# Self-study: swaps on a two-helix binder for a PadR N-terminal domain

The target is the PadR N-terminal domain-containing protein from Archaea, a transcription regulator; the binder is a 63-residue minibinder.

Target sequence: MKDEVTKYYKKMRRSFSHFIILSILNAENVEIHGYELKKRIEAEFGDTKEFFETDSSIYPVLTDLKKKGLLDFKERIVSGRTQKQYFITDRGREVLPDMERQYMYFNTKIKKFFSELAERGLKISFQINLEEIEGELDDKLLNITLYDLKQAIANLPTKEMKKKYIEITKEKISILQKEIKKIEKNLKQR

Starting binder sequence: MSFDVDDDNEEFDEVFEKLEKLIEEVSENPEDISEEVKELIELAFDIFELSQKILNNKTGGIS

A model of the two together, with the target as the first chain:
């Protein structure tokens, strides 16, 4: 049903607009008015101006983020006019790492999806450079692996169980290192 | 006022389940892809590229 696909489209757009706005405010560590913030986001998207058209206008998103306490504004007089100068709050800085982890997971799933399209020889009229996708997988997989490890340990109820899990993990690493050395020898021998 | 990231996590899982099913449909009938599905896939790729730039700049120690 096209109504369901359109719902996912709007939700993905809204979620990413939250992430990019907070990321920009955090990276700049500045107070910035909405028009300049919109121009900055448009520069990051390149020629794709439609991200904030009707349903994704920046001001409704800024209002929603303010209601959630993730950003705020101060009023300042600039050239004789009152402007709202937006900035990220302490709460926004606390939440942003969780959003970053979400997009790390999103990115690994997207790489899998487009790799499967490429393997099936589907060159549909997507203007997508699949060769650029492959180069960054290893670093992001490591970050996801470390997150999963930390969560697995945190979910164990006792220190003794946590210690045992760590020792088992160390043993698995040692086994993998030995197997890698065998593979390296086979490659050198032919 | 509290932020609830868990709602967004559930939406991502639903989107990826949908995209995985679309791979099967696209493989068999590539000319049957609706414009709405193409726009969703293209948005997902745009988000992938832009989020990578955001995440890499945060972790990159470029002097």

Every structure here is computed, and so is every verdict on whether a swap strengthens, weakens or preserves binding; nothing is measured.

The target's site is mostly helical. Its greasy part includes M12, F16, F45, F51, Y103, F106, F113 and F114. Around this lie basic residues such as K2, K11, R14, K109 and R120, with acidic E100 and E132 elsewhere on the surface. The starting binder lays two helices here. Helix 1 mixes acids with greasy residues such as F12, F16 and L19; helix 2 supplies I41, L43, I47, I54 and L55, among others. Each step below is tried on the incumbent, meaning the best design so far.

## Step 1: D8P and F16L

Q: Would the variant with D8P and F16L, both in binder helix 1, be a stronger or a weaker candidate for binding the target?

A: Stronger, by prediction, so it becomes the incumbent. Binder D8 makes only slight contact with the target's S15 and Q102, while P8 rests against V95. Binder F16 touches the target's F106, K109 and I110; the smaller L16 keeps F106 and adds Y105. The pose shifts too: binder N9 (through its backbone) and D13 now hydrogen-bond to Q102, and binder E11 trades a salt bridge with K11 for one with R14. Leucine probably still suits this greasy spot, but the two swaps come together, so neither earns the credit alone.

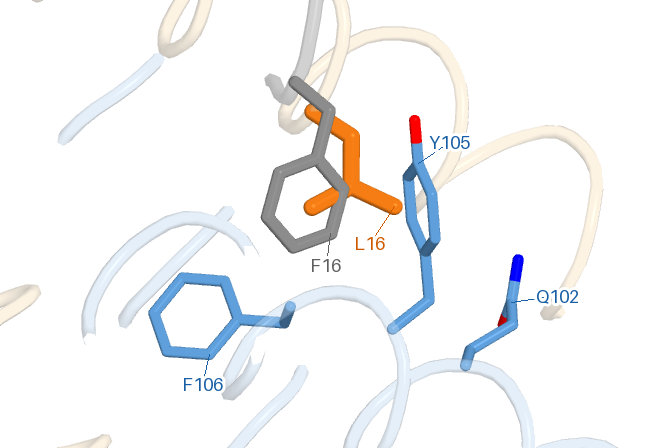
Close-up of F16L with the target's Q102, Y105 and F106; the old side chain is gray, the new one orange and the target's residues blue, with the old binder laid onto the new pose. Throughout, dashed lines are the polar contacts of just the one model drawn; the text goes by what most predictions agree on, which may be fewer bonds.

## Step 2: E14K

Q: How is the predicted thermodynamic favourability of binding affected by E14K, in binder helix 1?

A: It goes down, and the incumbent stays. Binder E14 sits against the target's Y8 and forms a salt bridge with K11. K14 still touches Y8 but loses that bridge. The likely reason is charge: a lysine beside the target's K11 meets like with like. The pose also moves, and binder E11 swaps its R14 salt bridge for one with K11.

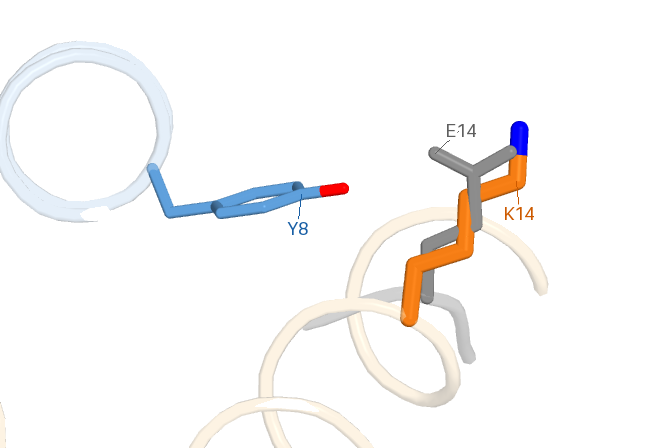
Close-up of E14K with the target's Y8, the old binder laid onto the new pose.

## Step 3: F48N

Q: Could you give a verdict on F48N, in binder helix 2: a predicted help, a hindrance, or neither for binding the target?

A: Neither, really; the incumbent is kept. Binder F48 lies against the target's N107, I110 and K111, and N48 keeps the first two. Losing a large aromatic ring costs little in the prediction, perhaps because this mixed polar and greasy patch also accepts a polar side chain.

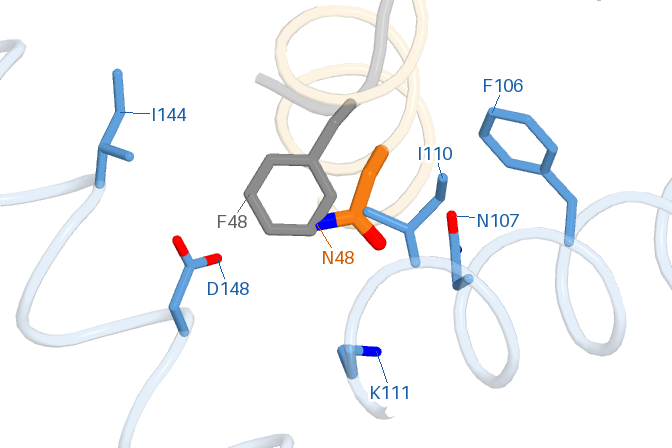
Close-up of F48N with the target's F106, N107, I110, K111, I144 and D148.

## Step 4: E11K and V37I

Q: With respect to the target, is the variant with E11K in binder helix 1 and V37I in helix 2 predicted to improve on the incumbent?

A: No, it is a step backward and is dropped. Binder E11 holds a salt bridge with the target's R14; K11 on the binder has no steady partner. Binder V37 touches the target's V5, and the larger I37 hardly does. The hydrogen bonds from binder N9 and D13 to Q102 also vanish. A positive charge near the target's K11 and R14 is a plausible culprit, but the paired swap leaves the blame unsettled.

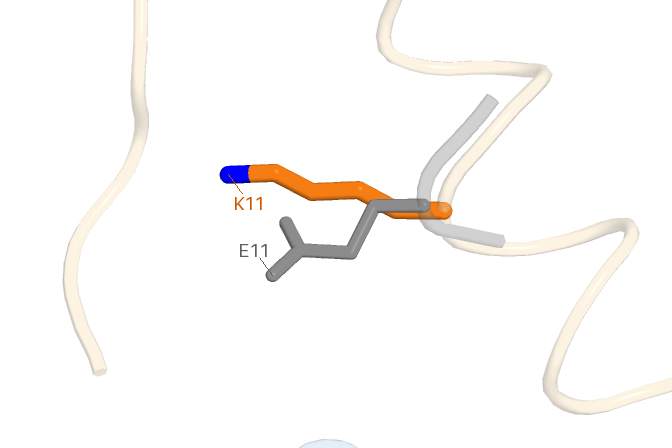
Close-up of E11K, the old binder laid onto the new pose; no target residue is close enough to be drawn.

## Step 5: E14A and F45K

Q: Evaluate the effect of E14A in binder helix 1 together with F45K in helix 2 on the binder's predicted affinity for the target.

A: Affinity decreases, so the incumbent stands. Binder E14 gives up its salt bridge with the target's K11, and A14 scarcely reaches Y8. Binder F45 rests on the target's F114; K45 still does, and also touches F126 and I128. More contacts, then, do not guarantee a better prediction. Losing the acid probably hurts, but the contribution of each swap cannot be separated, and the pose shifts as well.

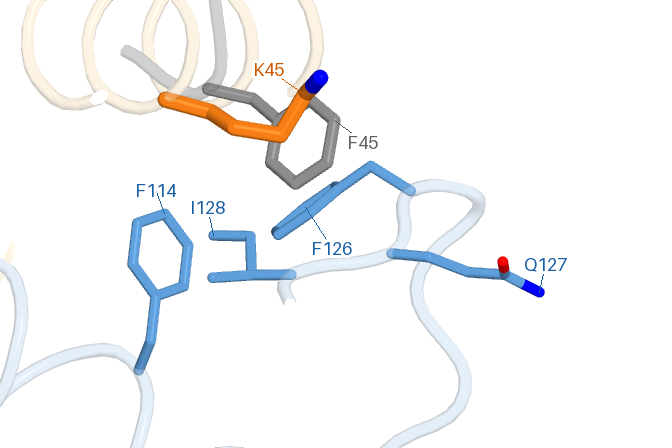
Close-up of F45K with the target's F114, F126, Q127 and I128, the old binder laid onto the new pose.

## Step 6: I54T

Q: Would the I54T variant, changed in binder helix 2, be a stronger or a weaker candidate for binding the target?

A: Much weaker, according to the prediction; the incumbent remains. Binder I54 fills a greasy pocket formed by the target's F16, F19, I20 and F45. T54 keeps only F19. Threonine is smaller and more polar, which likely explains the large loss in such surroundings. Binder L43 also loses its contact with the target's F51 as the pose moves.

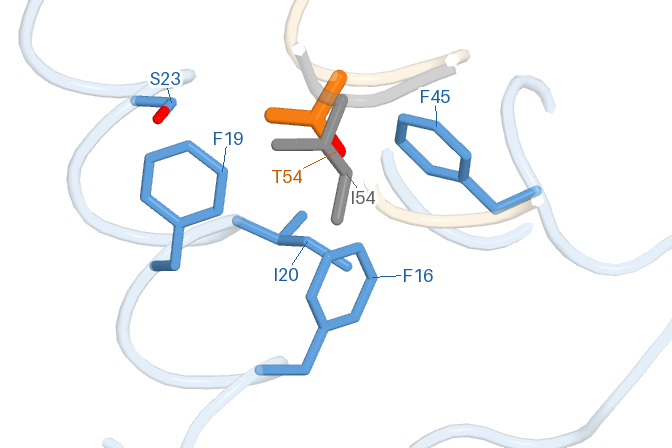
Close-up of I54T with the target's F16, F19, I20, S23 and F45, the old binder laid onto the new pose.

## Step 7: F12M

Q: How is the predicted favourability of binding affected by F12M, in binder helix 1?

A: It goes up, and the F12M design takes over as the incumbent. Binder F12 touches the target's S15, Q102, Y103 and F106, and M12 touches the same four. Nearby, binder L19 gains I110, while P30 and V37 lose contacts with I124 and V5. The contact list alone does not explain the gain; methionine is at least greasy enough to suit Y103 and F106.

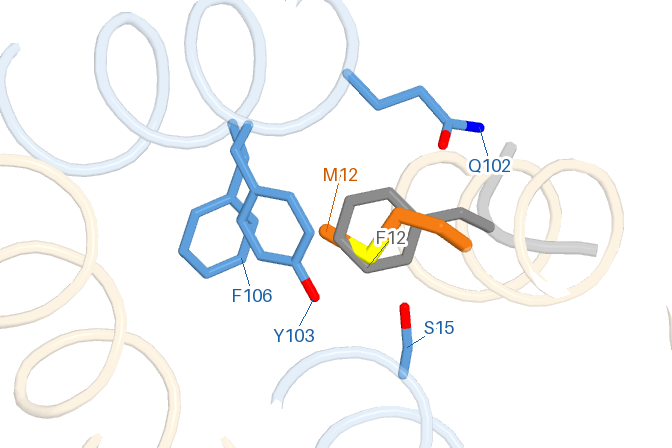
Close-up of F12M with the target's S15, Q102, Y103 and F106.

## Step 8: N9Y

Q: What is the verdict on N9Y, near the start of binder helix 1: a predicted help, a hindrance, or neither?

A: A hindrance, so the incumbent holds. The backbone hydrogen bond from position 9 to the target's Q102 survives, but the side chain's packing against Q102 is lost. The bulky tyrosine probably fits less well here than the compact, polar asparagine.

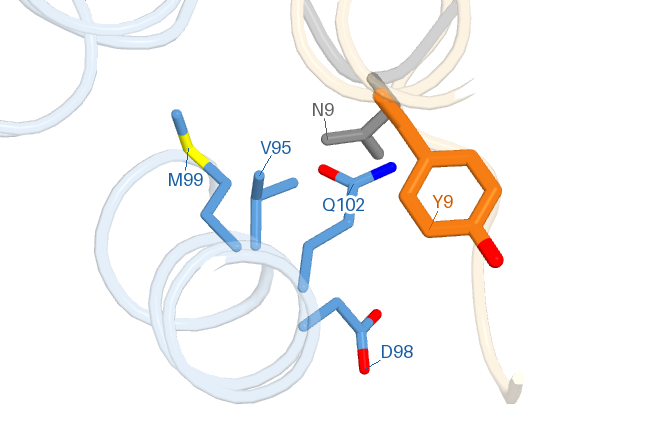
Close-up of N9Y with the target's V95, D98, M99 and Q102.

## Step 9: D6F

Q: Is the D6F variant, changed in the binder's leading loop, predicted to be an improvement on the incumbent?

A: No, a step backward, and it is set aside. Binder D6 only grazes the target's K68, and F6 finds no steady contact at all. Losing an acid near a lysine may matter, but so slight a contact does not really account for the result.

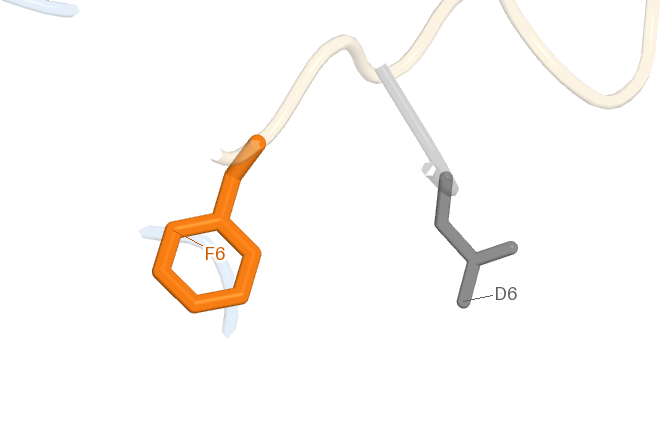
Close-up of D6F, the old binder laid onto the new pose; no target residue is close enough to be drawn.

## Step 10: F45Y and L50K

Q: Evaluate the effect of F45Y and L50K, both in binder helix 2, on predicted affinity for the target.

A: There is no discernible effect, and the incumbent stays. Binder Y45 keeps the target's F114 and I133 and adds I128. Binder K50 keeps all of L50's neighbours: the target's F16, F45 and F51. Tyrosine remains aromatic, and lysine's long carbon chain can still lie along greasy residues, which may be why the pair is tolerated.

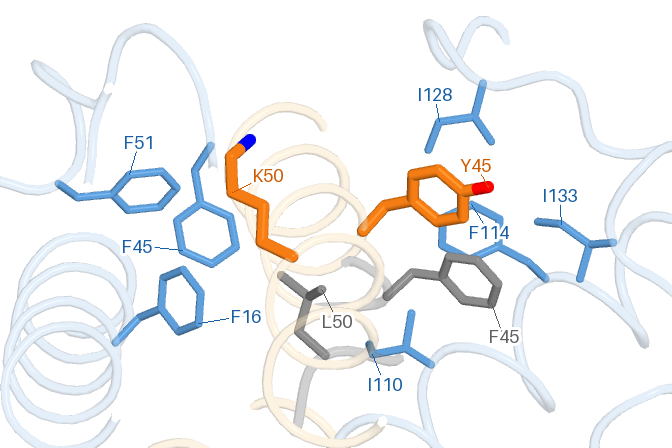
Close-up of F45Y and L50K with the target's F16, F45, F51, I110, F114, I128 and I133.

## Step 11: E28N

Q: Would the E28N variant, changed late in binder helix 1, be a stronger or a weaker candidate for binding?

A: Neither; it is predicted to be equivalent, and the incumbent is unchanged. Neither E28 nor N28 has a steady contact with the target, so the swap plausibly has little to disturb.

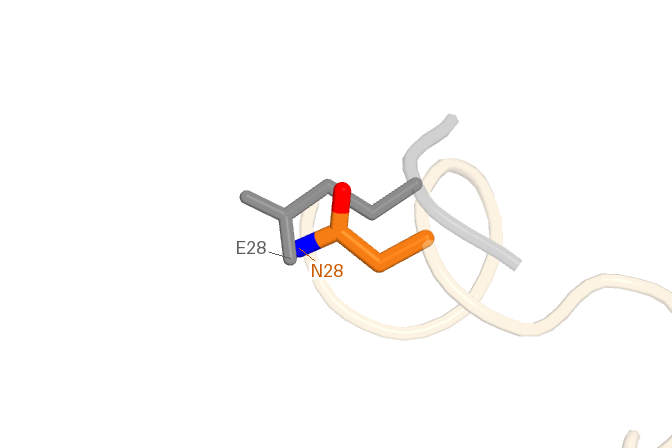
Close-up of E28N; no target residue is close enough to be drawn.

## Step 12: V5I and L22K

Q: How is predicted favourability affected by V5I in the binder's leading loop and L22K in helix 1?

A: It goes down, and the incumbent survives. Neither original residue has a steady target contact. I5 gains the target's K68, and K22 just brushes V5. Meanwhile the pose shifts: binder E11 loses its salt bridge with R14, and D13 its hydrogen bond to Q102. Those losses may outweigh the new contacts, though which swap causes them is unknown.

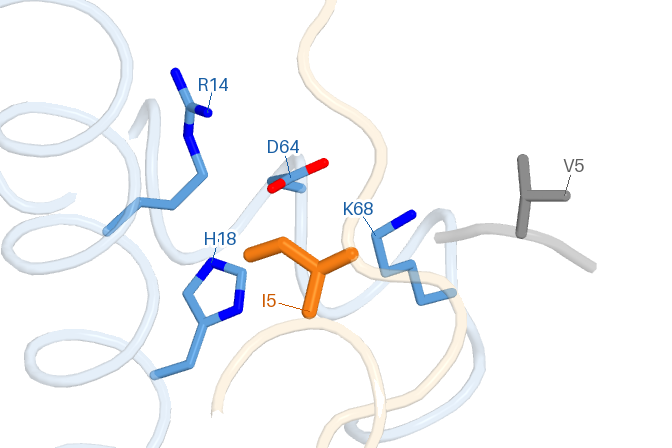
Close-up of V5I with the target's R14, H18, D64 and K68, the old binder laid onto the new pose.

## Step 13: E20L and L50K

Q: What is the verdict on E20L in binder helix 1 with L50K in helix 2: a predicted help, a hindrance, or neither?

A: A severe hindrance; the incumbent stays. Binder E20 hydrogen-bonds to the target's Y105 and forms a salt bridge with K109. L20 only packs against K109. K50 again keeps L50's contacts, and L50K came without a loss beside F45Y in step 10. Suspicion therefore falls on E20L, whose leucine cannot pair with K109's charge, though E20L is never tried alone.

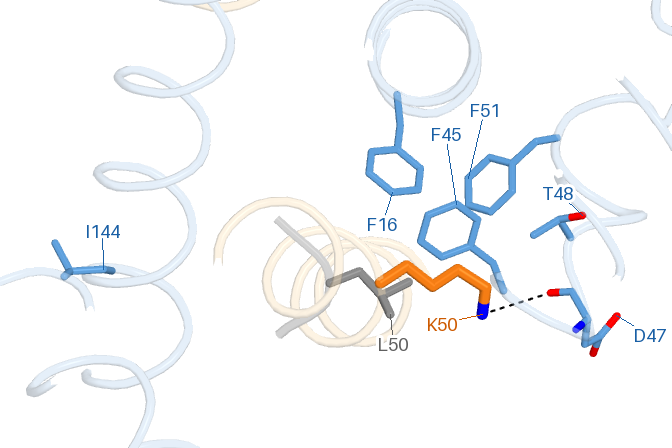
Close-up of L50K with the target's F16, F45, D47, T48, F51 and I144.

## Step 14: N9G and L50K

Q: Is the variant with N9G in binder helix 1 and L50K in helix 2 predicted to improve on the incumbent?

A: No, a step backward, and it is not carried forward. G9 keeps the backbone hydrogen bond to the target's Q102 but, lacking a side chain, loses the packing there. K50 holds its usual neighbours and gains none. N9Y lost the same packing in step 8, so position 9 is the likelier weak point, though the pairing leaves doubt.

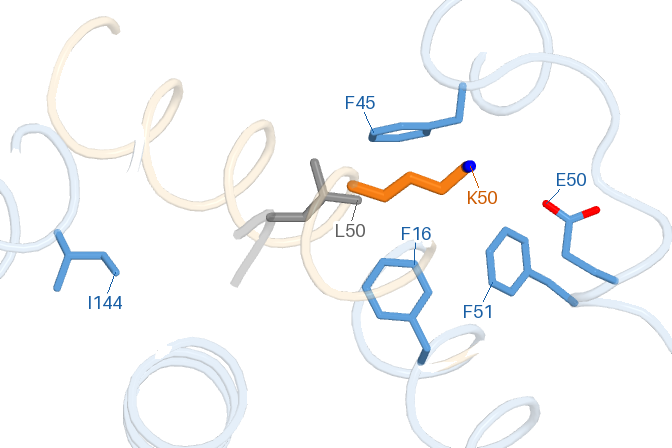
Close-up of L50K with the target's F16, F45, E50, F51 and I144.

## Step 15: F45Y and I47V

Q: Evaluate the effect of F45Y and I47V, both in binder helix 2, on predicted affinity.

A: No discernible effect, so the incumbent is retained. Y45 keeps the target's F114, exchanging I133 for I128. V47 keeps every neighbour of I47: the target's M12, F16, F51, Y103 and F106. Valine is slightly smaller but just as greasy, which fits the lack of change.

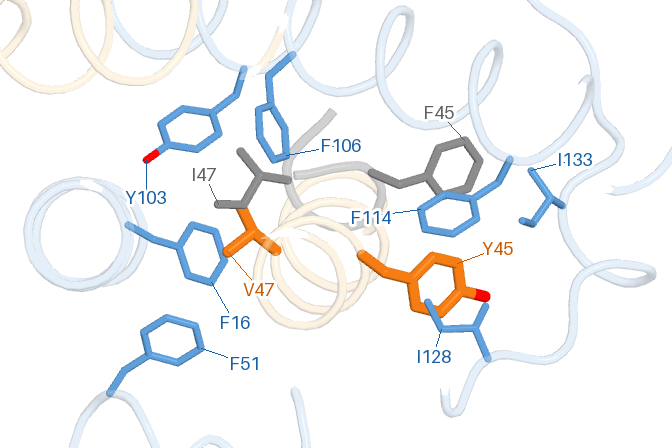
Close-up of I47V and F45Y with the target's F16, F51, Y103, F106, F114, I128 and I133.

## Step 16: K21R and F48S

Q: Would the variant with K21R in binder helix 1 and F48S in helix 2 be a stronger or a weaker candidate?

A: Neither, by prediction; it matches the incumbent, which stays. Position 21 has no steady target contact before or after, and its positive charge is preserved. S48 keeps the target's N107 and I110, gains F106 and loses K111. As with F48N, a small polar residue seems acceptable here.

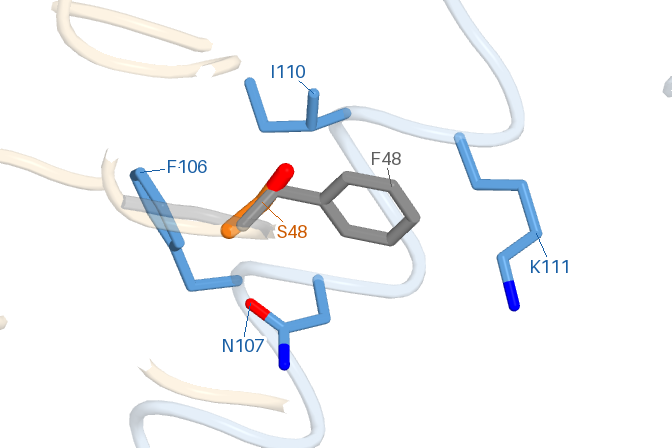
Close-up of F48S with the target's F106, N107, I110 and K111.

## The best design, and what this target wants

The best design overall is the start plus D8P, F16L and F12M. It is predicted to bind far more strongly than the start.

Final binder sequence: MSFDVDDPNEEMDEVLEKLEKLIEEVSENPEDISEEVKELIELAFDIFELSQKILNNKTGGIS

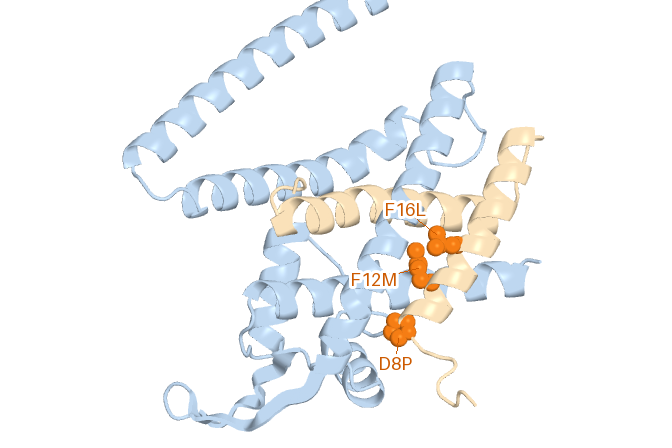
The whole final complex, target pale blue and binder pale orange, with the side chains that differ from the start as orange spheres.

The predictions favor greasy side chains from binder helix 2 against the target's aromatic cluster. Position 54 is the clearest case: keep isoleucine facing F16, F19, I20 and F45, and avoid a smaller polar residue. Position 47 appears to accept valine as well as isoleucine. On helix 1, methionine at 12 is favored over phenylalanine, while leucine at 16 is supported only alongside P8.

They also favor acids on helix 1 facing the target's basic residues. E14 near K11 should not become lysine; E11 near R14 and E20 near K109 look worth keeping, though their swaps were never isolated. At position 9, asparagine is favored over tyrosine and probably over glycine.

Some places are forgiving. Position 48 tolerates asparagine and apparently serine, position 28 tolerates asparagine, and position 45 seems to accept tyrosine, while lysine there came only with a losing partner. L50K is harmless in one pairing but appears in two losing ones, so its safety remains uncertain. The broader lesson is to match greasy with greasy and acid with base, and not to trust an added contact by itself.